# Mutating a nanobody against a Wolbachia tetratricopeptide repeat protein

The target, a tetratricopeptide repeat protein from an unclassified Wolbachia: MFERVSPVFEKHYGSGHIQVAKLLVSHGGTHGDLGDHKEKKELLEQAFPIFEEHYGPDHPEVAKLLADLCEVYGTLGDHKKQQESFARAVSIFKEHQSPNHF

The starting nanobody: QVQLQESGGGLVQPGGSLRLSCAASGSNFLIGEMGWYRQAPGKQREQVATIDDEGSTNYADSVKGRFTISRDNAKNTVYLQMNSLKPEDTAVYYCNAYYISRGGDIGESWGQGTQVTVSS

Here is the predicted structure of the unmutated complex.
Amino acid sequence: MFERVSPVFEKHYGSGHIQVAKLLVSHGGTHGDLGDHKEKKELLEQAFPIFEEHYGPDHPEVAKLLADLCEVYGTLGDHKKQQESFARAVSIFKEHQSPNHF
Amino acid sequence: QVQLQESGGGLVQPGGSLRLSCAASGSNFLIGEMGWYRQAPGKQREQVATIDDEGSTNYADSVKGRFTISRDNAKNTVYLQMNSLKPEDTAVYYCNAYYISRGGDIGESWGQGTQVTVSS
């Protein structure tokens, strides 16, 4: 059922639309909850370039998706991609911290 | 949430040594970069040293060759070995960690600080 919602949204909004990418992220979360971590990774990777284009590469929403990717890469044992995703997500987080944060 | 506990501060004579420790506790998160920062009275907080989860380090120029950061990932603990201490090193030293919690939220934690005083 969830899989059929994604194709319907693609026809309505187009495959590169941010709303489709958000559904891909939600769909990936459902697969992750069921233990299907490879499918989660693929869905998040499909959503990622759409997030980057929509929000910009240094936006907090991109950092949140990088953090989700970091978690799934760690679960799948891809430590290189895990580290790259983690480092980038933290870099974005640091850029959006208030000077008065500390 | 990640909580950080510093220890090892104190009073020491110039040329002496101290070892600071900072243990991270909490559940269900991945600890990434950890580091030590310091703040002397009337000054802004400055980075002293950082270490990422793969062991890559970065040091402030003022401490290179005197301070060594290390970590024990099994204990989620970062250390700062401080040798050849100078009066200019007097400050409150703070531990910092970046982490990703379950669910993909990115966070940053700071310890309460530990006082280091270098005085004759």
């Amino acid at each position: 059922m969830f899989e059929r919602v994604s194709p319907v949204f693609e026809k309505h909004y187009g495959s590169g639309h941010i709303q489709v990418a958000k559904l891909l992220v939600s769909h990936g979360g459902t697969h992750g909850d069921l233990g299907d971590h490879k499918e989660k990774k693929e869905l998040l990777e499909q959503a990622f370039p759409i997030f980057e284009e929509h929000y910009g590469p240094d936006h907090p929403e991109v950092a949140k998706l990088l953090a989700d990717l970091c978690e799934v890469y760690g679960t799948l044992g891809d430590h290189k991609k895990q580290q790259e995703s983690f480092a980038r997500a933290v870099s974005i987080f640091k850029e959006h911290q208030s000077p008065n944060h500390f | 949430q990640v909580q950080l506990q510093e220890s090892g501060g104190g009073l020491v004579q110039p040329g002496g040594s101290l070892r600071l420790s900072c243990a991270a506790s909490g559940s269900n998160f991945l600890i990434g970069e950890m580091g030590w920062y310091r703040q002397a009275p009337g000054k802004q907080r400055e980075q002293v040293a950082t270490i990422d989860d793969e062991g890559s380090t970065n040091y402030a120029d003022s401490v290179k060759g005197r301070f060594t950061i290390s970590r024990d990932n099994a204990k989620n603990t970062v250390y700062l070995q401080m040798n050849s201490l100078k009066p200019e090193d007097t400050a409150v030293y703070y531990c910092n960690a970046y982490y990703i919690s379950r669910g993909g939220d990115i966070g940053e934690s700071w310890g309460q600080g530990t006082q280091v005083t270098v005085s004759s």

The site is mostly helical. Target Ala67, Cys70, Phe86, Ala89, Val90 and Phe93 offer a hydrophobic surface, accompanied by polar residues such as Lys64, Gln82 and Gln83, while Gln97 and Phe102 lie in a loop region. Numbering is sequential along each chain, and CDR1 to CDR3 are the nanobody's binding loops.

All structures and effects on binding here are computed, not measured. Each round mutates the working design, the best so far, and only improvements carry forward.

## Round 1: Glu54Asn

What does a shorter, neutral side chain do in CDR2?

Prediction: Binding is about as likely as before. Either residue rests against target Gln83, and Glu54 stays.

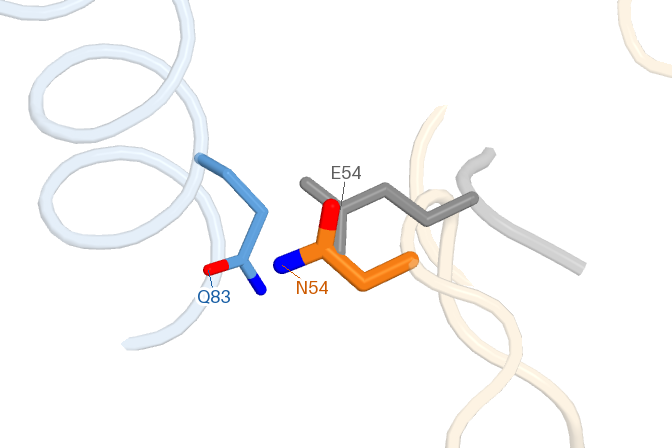
Glu54Asn beside target Gln83, with the old side chain gray, the new orange and the target blue. The close-ups each come from a single predicted structure, whose polar contacts are dashed; the text follows the consensus of the predictions, so the two can differ.

## Round 2: Asp53Met

How does methionine compare with aspartate next door?

Prediction: The mutant is more likely to bind, by the model, and becomes the working design. Aspartate only grazes target Gln83, whereas methionine packs against target Gln82, Gln83 and Phe86 and hydrogen-bonds to Gln83 through its backbone. Binder Glu54 also gains a hydrogen bond to target Lys80's backbone. The closer fit apparently outweighs losing binder Glu33's salt bridge to target Lys94.

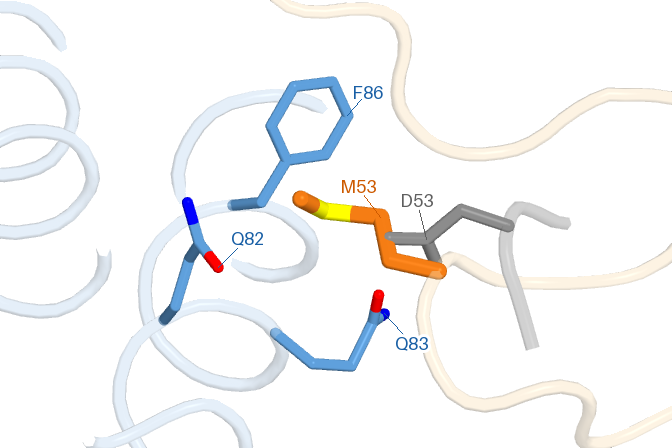
Asp53Met with target Gln82, Gln83 and Phe86.

## Round 3: Met53Phe

What if that methionine becomes aromatic?

Prediction: The model makes binding less likely. Phenylalanine retains target Gln82 and Gln83 but loses the Phe86 contact and the backbone hydrogen bond. A rigid ring may fit less well than a flexible chain.

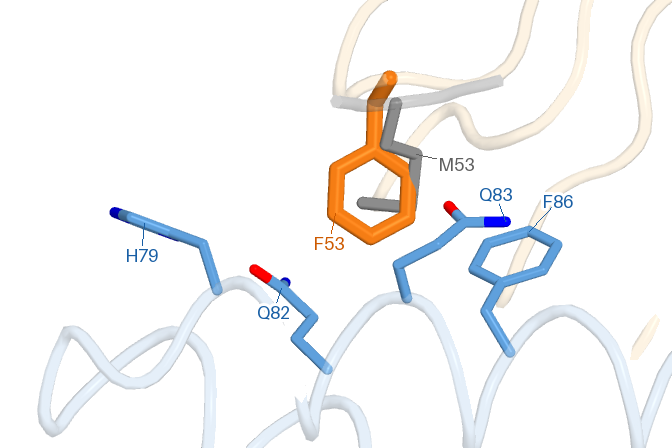
Met53Phe with target His79, Gln82, Gln83 and Phe86.

## Round 4: Met53Glu

And if it becomes glutamate?

Prediction: This variant is less likely to bind. Glutamate merely brushes target Gln83, Phe86 and Ala87. Position 53 seems to need both flexibility and nonpolar character, and Met53 stays.

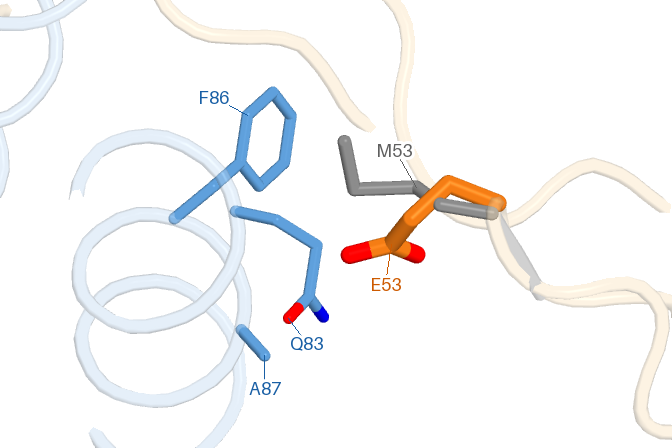
Met53Glu near target Gln83, Phe86 and Ala87, with the old binder overlaid on the new pose.

## Round 5: Glu54Asn

How does this CDR2 mutation fare with Met53 present?

Prediction: Binding becomes more likely, and Asn54 joins the working design. Glutamate's contacts with target Lys80 and Gln83 give way to packing against target His79 and a hydrogen bond to its backbone. Binder Asp105 also gains a salt bridge with target Lys64. Only Met53 distinguishes this from round 1, so a mutation's value can depend on its neighbor.

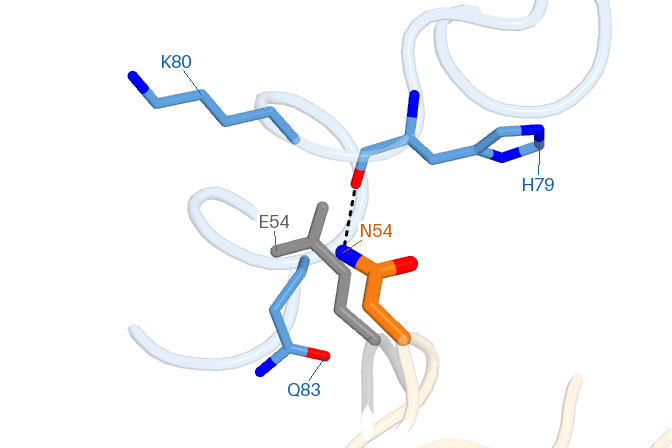
Glu54Asn with target His79, Lys80 and Gln83.

## Round 6: Glu108Gly

What follows from removing this CDR3 side chain?

Prediction: The modelled chance of binding holds steady, and Glu108 stays. Hydrogen bonds to target Gln97 and His101 disappear, and contact with Phe93 fades. New packing by binder Ile106 against target Ala63 and Ala67 may compensate.

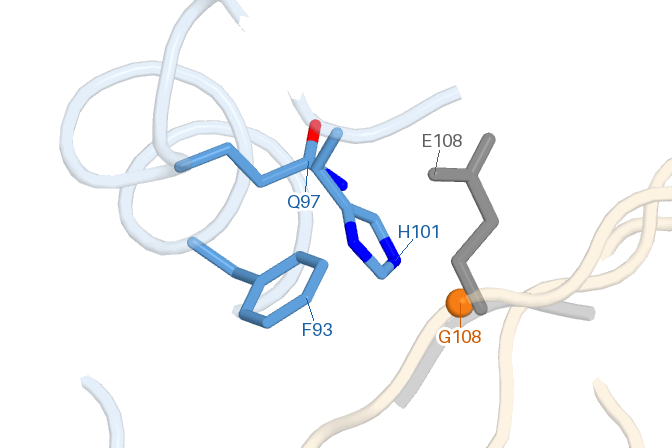
Glu108Gly with target Phe93, Gln97 and His101.

## Round 7: Asp52Glu

What does lengthening this CDR2 acid do?

Prediction: The nanobody is less likely to bind. Aspartate sits against target Gln83, which glutamate hardly contacts, and binder Asn54 loses its hydrogen bond to target His79. With charge unchanged, length is the likely cause.

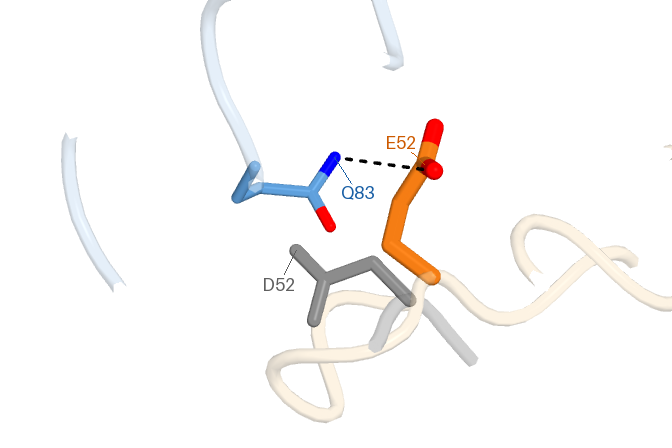
Asp52Glu beside target Gln83.

## Round 8: Ile100Phe

How does a larger hydrophobic residue fare in CDR3?

Prediction: Binding is far less likely, by the model. Phenylalanine keeps target Ala67, Cys70 and Phe86 and adds Ala89, but binder Asp105 loses target Lys64 and binder Ile106 loses target Val90. The bulk may displace the rest of the loop.

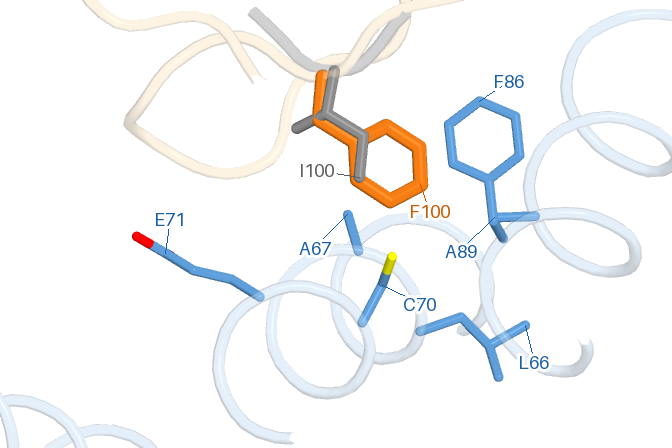
Ile100Phe with target Ala67, Cys70, Phe86 and Ala89.

## Round 9: Asp52Tyr

What about a ring at position 52 in CDR2?

Prediction: Tyrosine leaves the design less likely to bind. It only skims target Gln83, binder Met53 stops packing there, and binder Asn54's bond to target His79 breaks. A larger residue again seems to unsettle its neighbors.

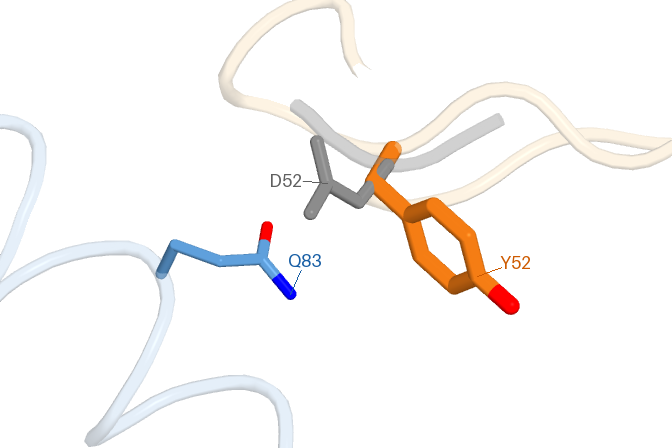
Asp52Tyr beside target Gln83.

## Round 10: Tyr98Val

What happens when valine replaces this CDR3 ring?

Prediction: The model finds binding far less likely. Tyrosine spans target Phe86, Val90, Phe93 and Lys94, while valine reaches only Phe86. The pose shifts and framework Arg45 leaves target Phe102, suggesting that the ring anchors the nanobody.

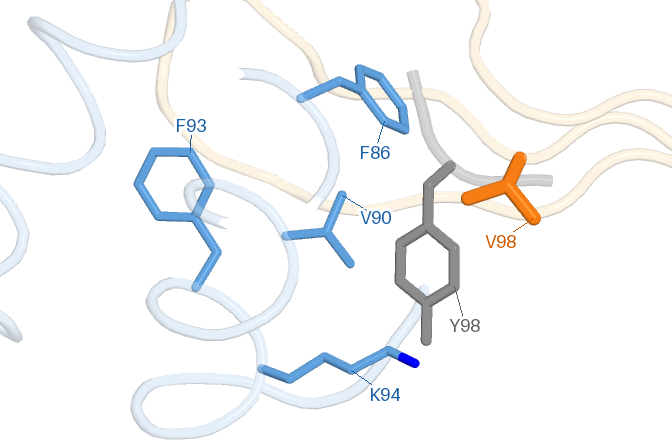
Tyr98Val with target Phe86, Val90, Phe93 and Lys94.

## Round 11: Asp52Asn

What if position 52 keeps its size but loses its charge?

Prediction: The mutant is far less likely to bind. Contact with target Gln83 survives, but binder Asn54's bond to target His79 goes, as does binder Ile106's contact with target Val90. These changes do not fully explain so large a drop.

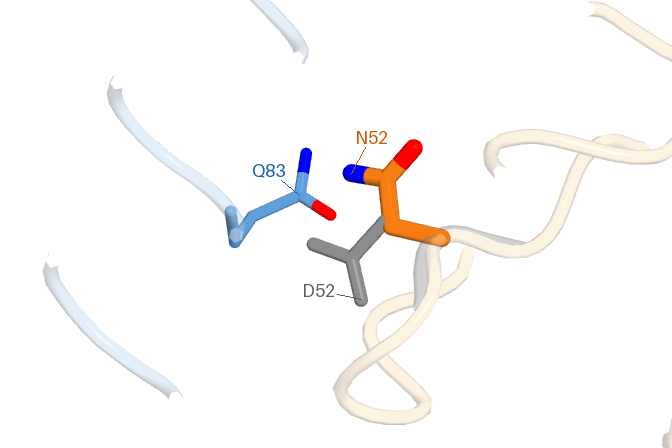
Asp52Asn beside target Gln83.

## Round 12: Gly32Ile

How does CDR1 respond to an added side chain?

Prediction: Binding becomes far less likely. Glycine lies at the edge of contact with target Phe86, and the mutant cannot be placed reliably. Crowding or backbone strain is plausible, but uncertain.

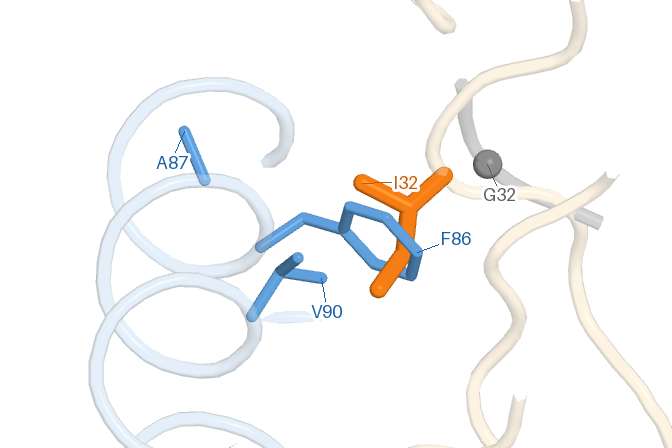
Gly32Ile overlaid on the earlier pose, near target Phe86, Ala87 and Val90.

## Round 13: Ser101Ala

Does this CDR3 hydroxyl matter?

Prediction: The variant is about equally likely to bind, and Ser101 stays. Serine scarcely meets target Glu71, and alanine has no lasting contact. Binder Asp105's salt bridge to target Lys64 disappears, suggesting that it is dispensable.

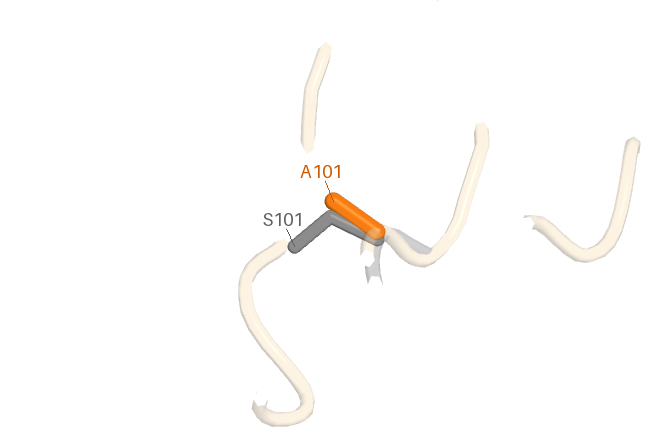
Ser101Ala, with no target residue close enough to draw.

## Round 14: Tyr99Pro

What does proline do within CDR3?

Prediction: By the model, it makes binding far less likely. Tyrosine only grazes target Phe86, and proline holds no steady contact. However, binder Tyr98 loses target Phe86, and CDR2 loses hydrogen bonds to target Gln83 and His79. Proline probably distorts the backbone that positions other residues.

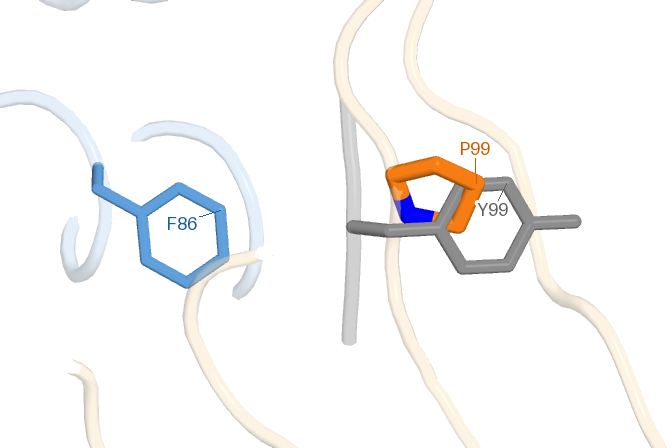
Tyr99Pro beside target Phe86.

## Round 15: Ile106Val

What does trimming a carbon from this CDR3 residue change?

Prediction: Binding remains about as likely. Both side chains cover target Ala89, Val90 and Phe93, so the extra carbon seems optional. Ile106 stays.

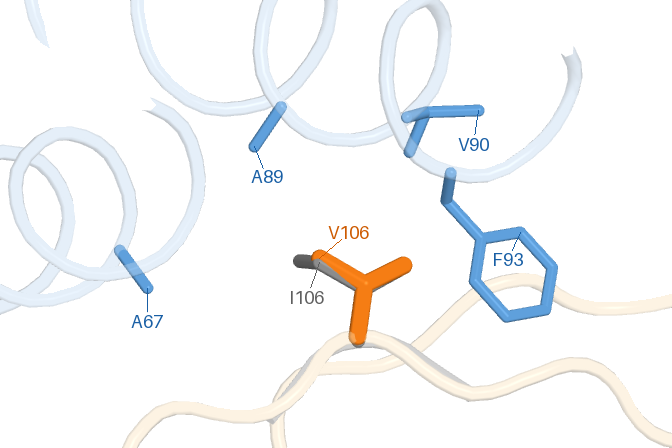
Ile106Val with target Ala67, Ala89, Val90 and Phe93.

## Round 16: Tyr98Phe

What if position 98 loses its hydroxyl?

Prediction: The likelihood of binding is essentially unchanged, and Tyr98 stays. Phenylalanine preserves the contacts with target Phe86, Val90, Phe93 and Lys94, implying that the ring does the work.

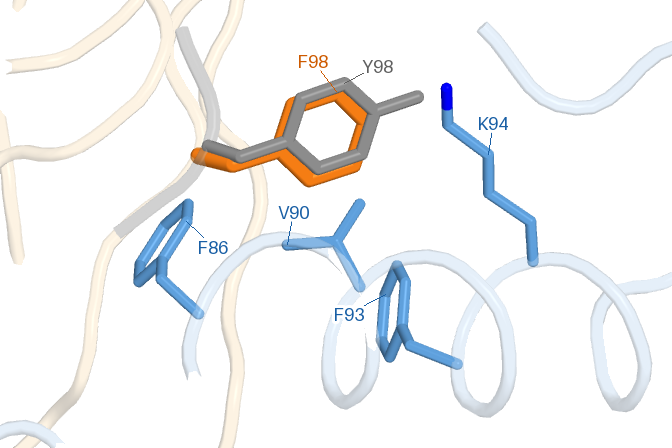
Tyr98Phe with target Phe86, Val90, Phe93 and Lys94.

## Round 17: Tyr98Met

How does a flexible hydrophobic chain compare there?

Prediction: This design is less likely to bind. Methionine holds target Phe86 and Val90 but loses Phe93 and Lys94, and the pose shifts. It appears to replace more of the ring's surface than valine does, though not enough.

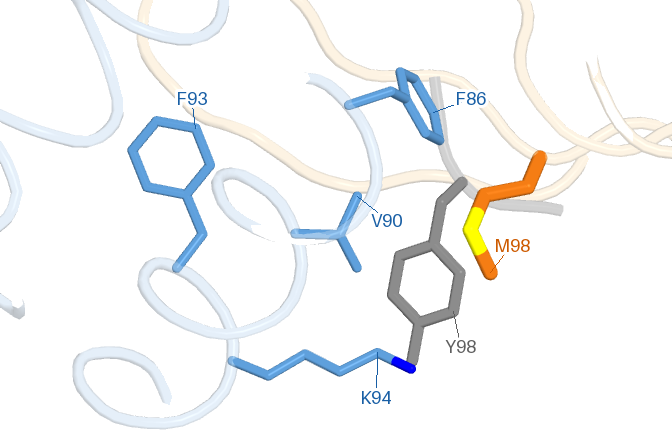
Tyr98Met with target Phe86, Val90, Phe93 and Lys94.

## Round 18: Gly107Ser

What does serine do in place of this CDR3 glycine?

Prediction: The nanobody is more likely to bind, by the model, and Ser107 is kept. Both residues only brush target Phe93, but binder Ile106 now also reaches target Phe86. Serine may help indirectly by restricting the loop's shape.

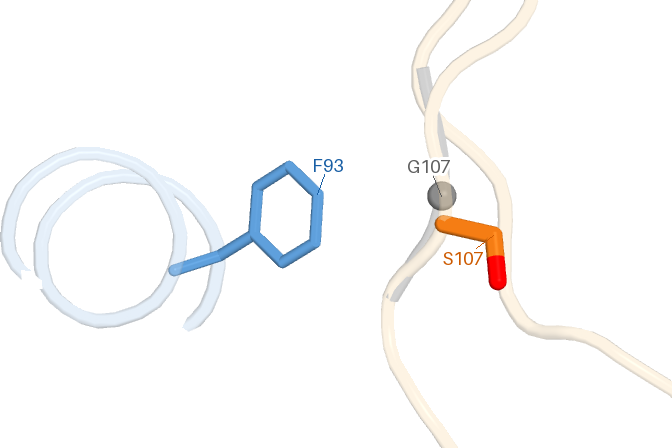
Gly107Ser beside target Phe93.

## What this target wants from a binder

The best design combines Asp53Met, Glu54Asn and Gly107Ser. It has a confidently predicted interface and is, by the model, far more likely to bind than the starting nanobody.

Its sequence: QVQLQESGGGLVQPGGSLRLSCAASGSNFLIGEMGWYRQAPGKQREQVATIDMNGSTNYADSVKGRFTISRDNAKNTVYLQMNSLKPEDTAVYYCNAYYISRGGDISESWGQGTQVTVSS

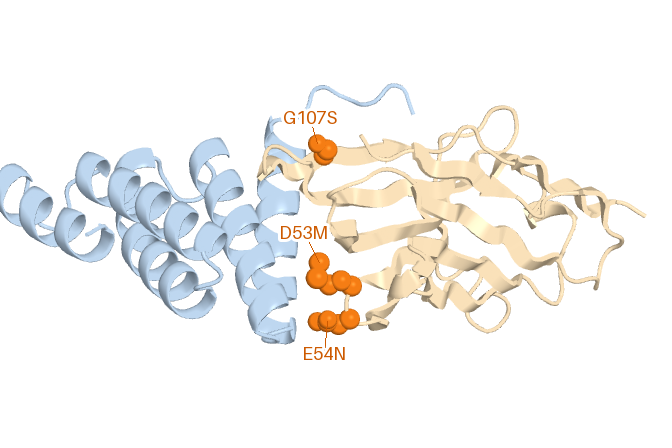
The final complex, with the target pale blue, the binder pale orange and the mutated side chains as orange spheres.

The predictions favor covering the target's hydrophobic surface with CDR3: an aromatic ring at binder position 98, isoleucine at 100, and isoleucine or valine at 106, with serine at 107. In CDR2 they favor a short acid at 52, flexible methionine at 53 against target Gln82, Gln83 and Phe86, and, alongside that methionine, asparagine at 54. Framework Arg45 and Trp110 meet target Phe102, though neither is tested by mutation.

Binder positions 101 and 108 tolerate the smaller residues tried. The predictions disfavor replacing Asp52, putting phenylalanine or an acid at 53, removing the ring at 98, adding bulk at 32 or 100, and placing proline at 99.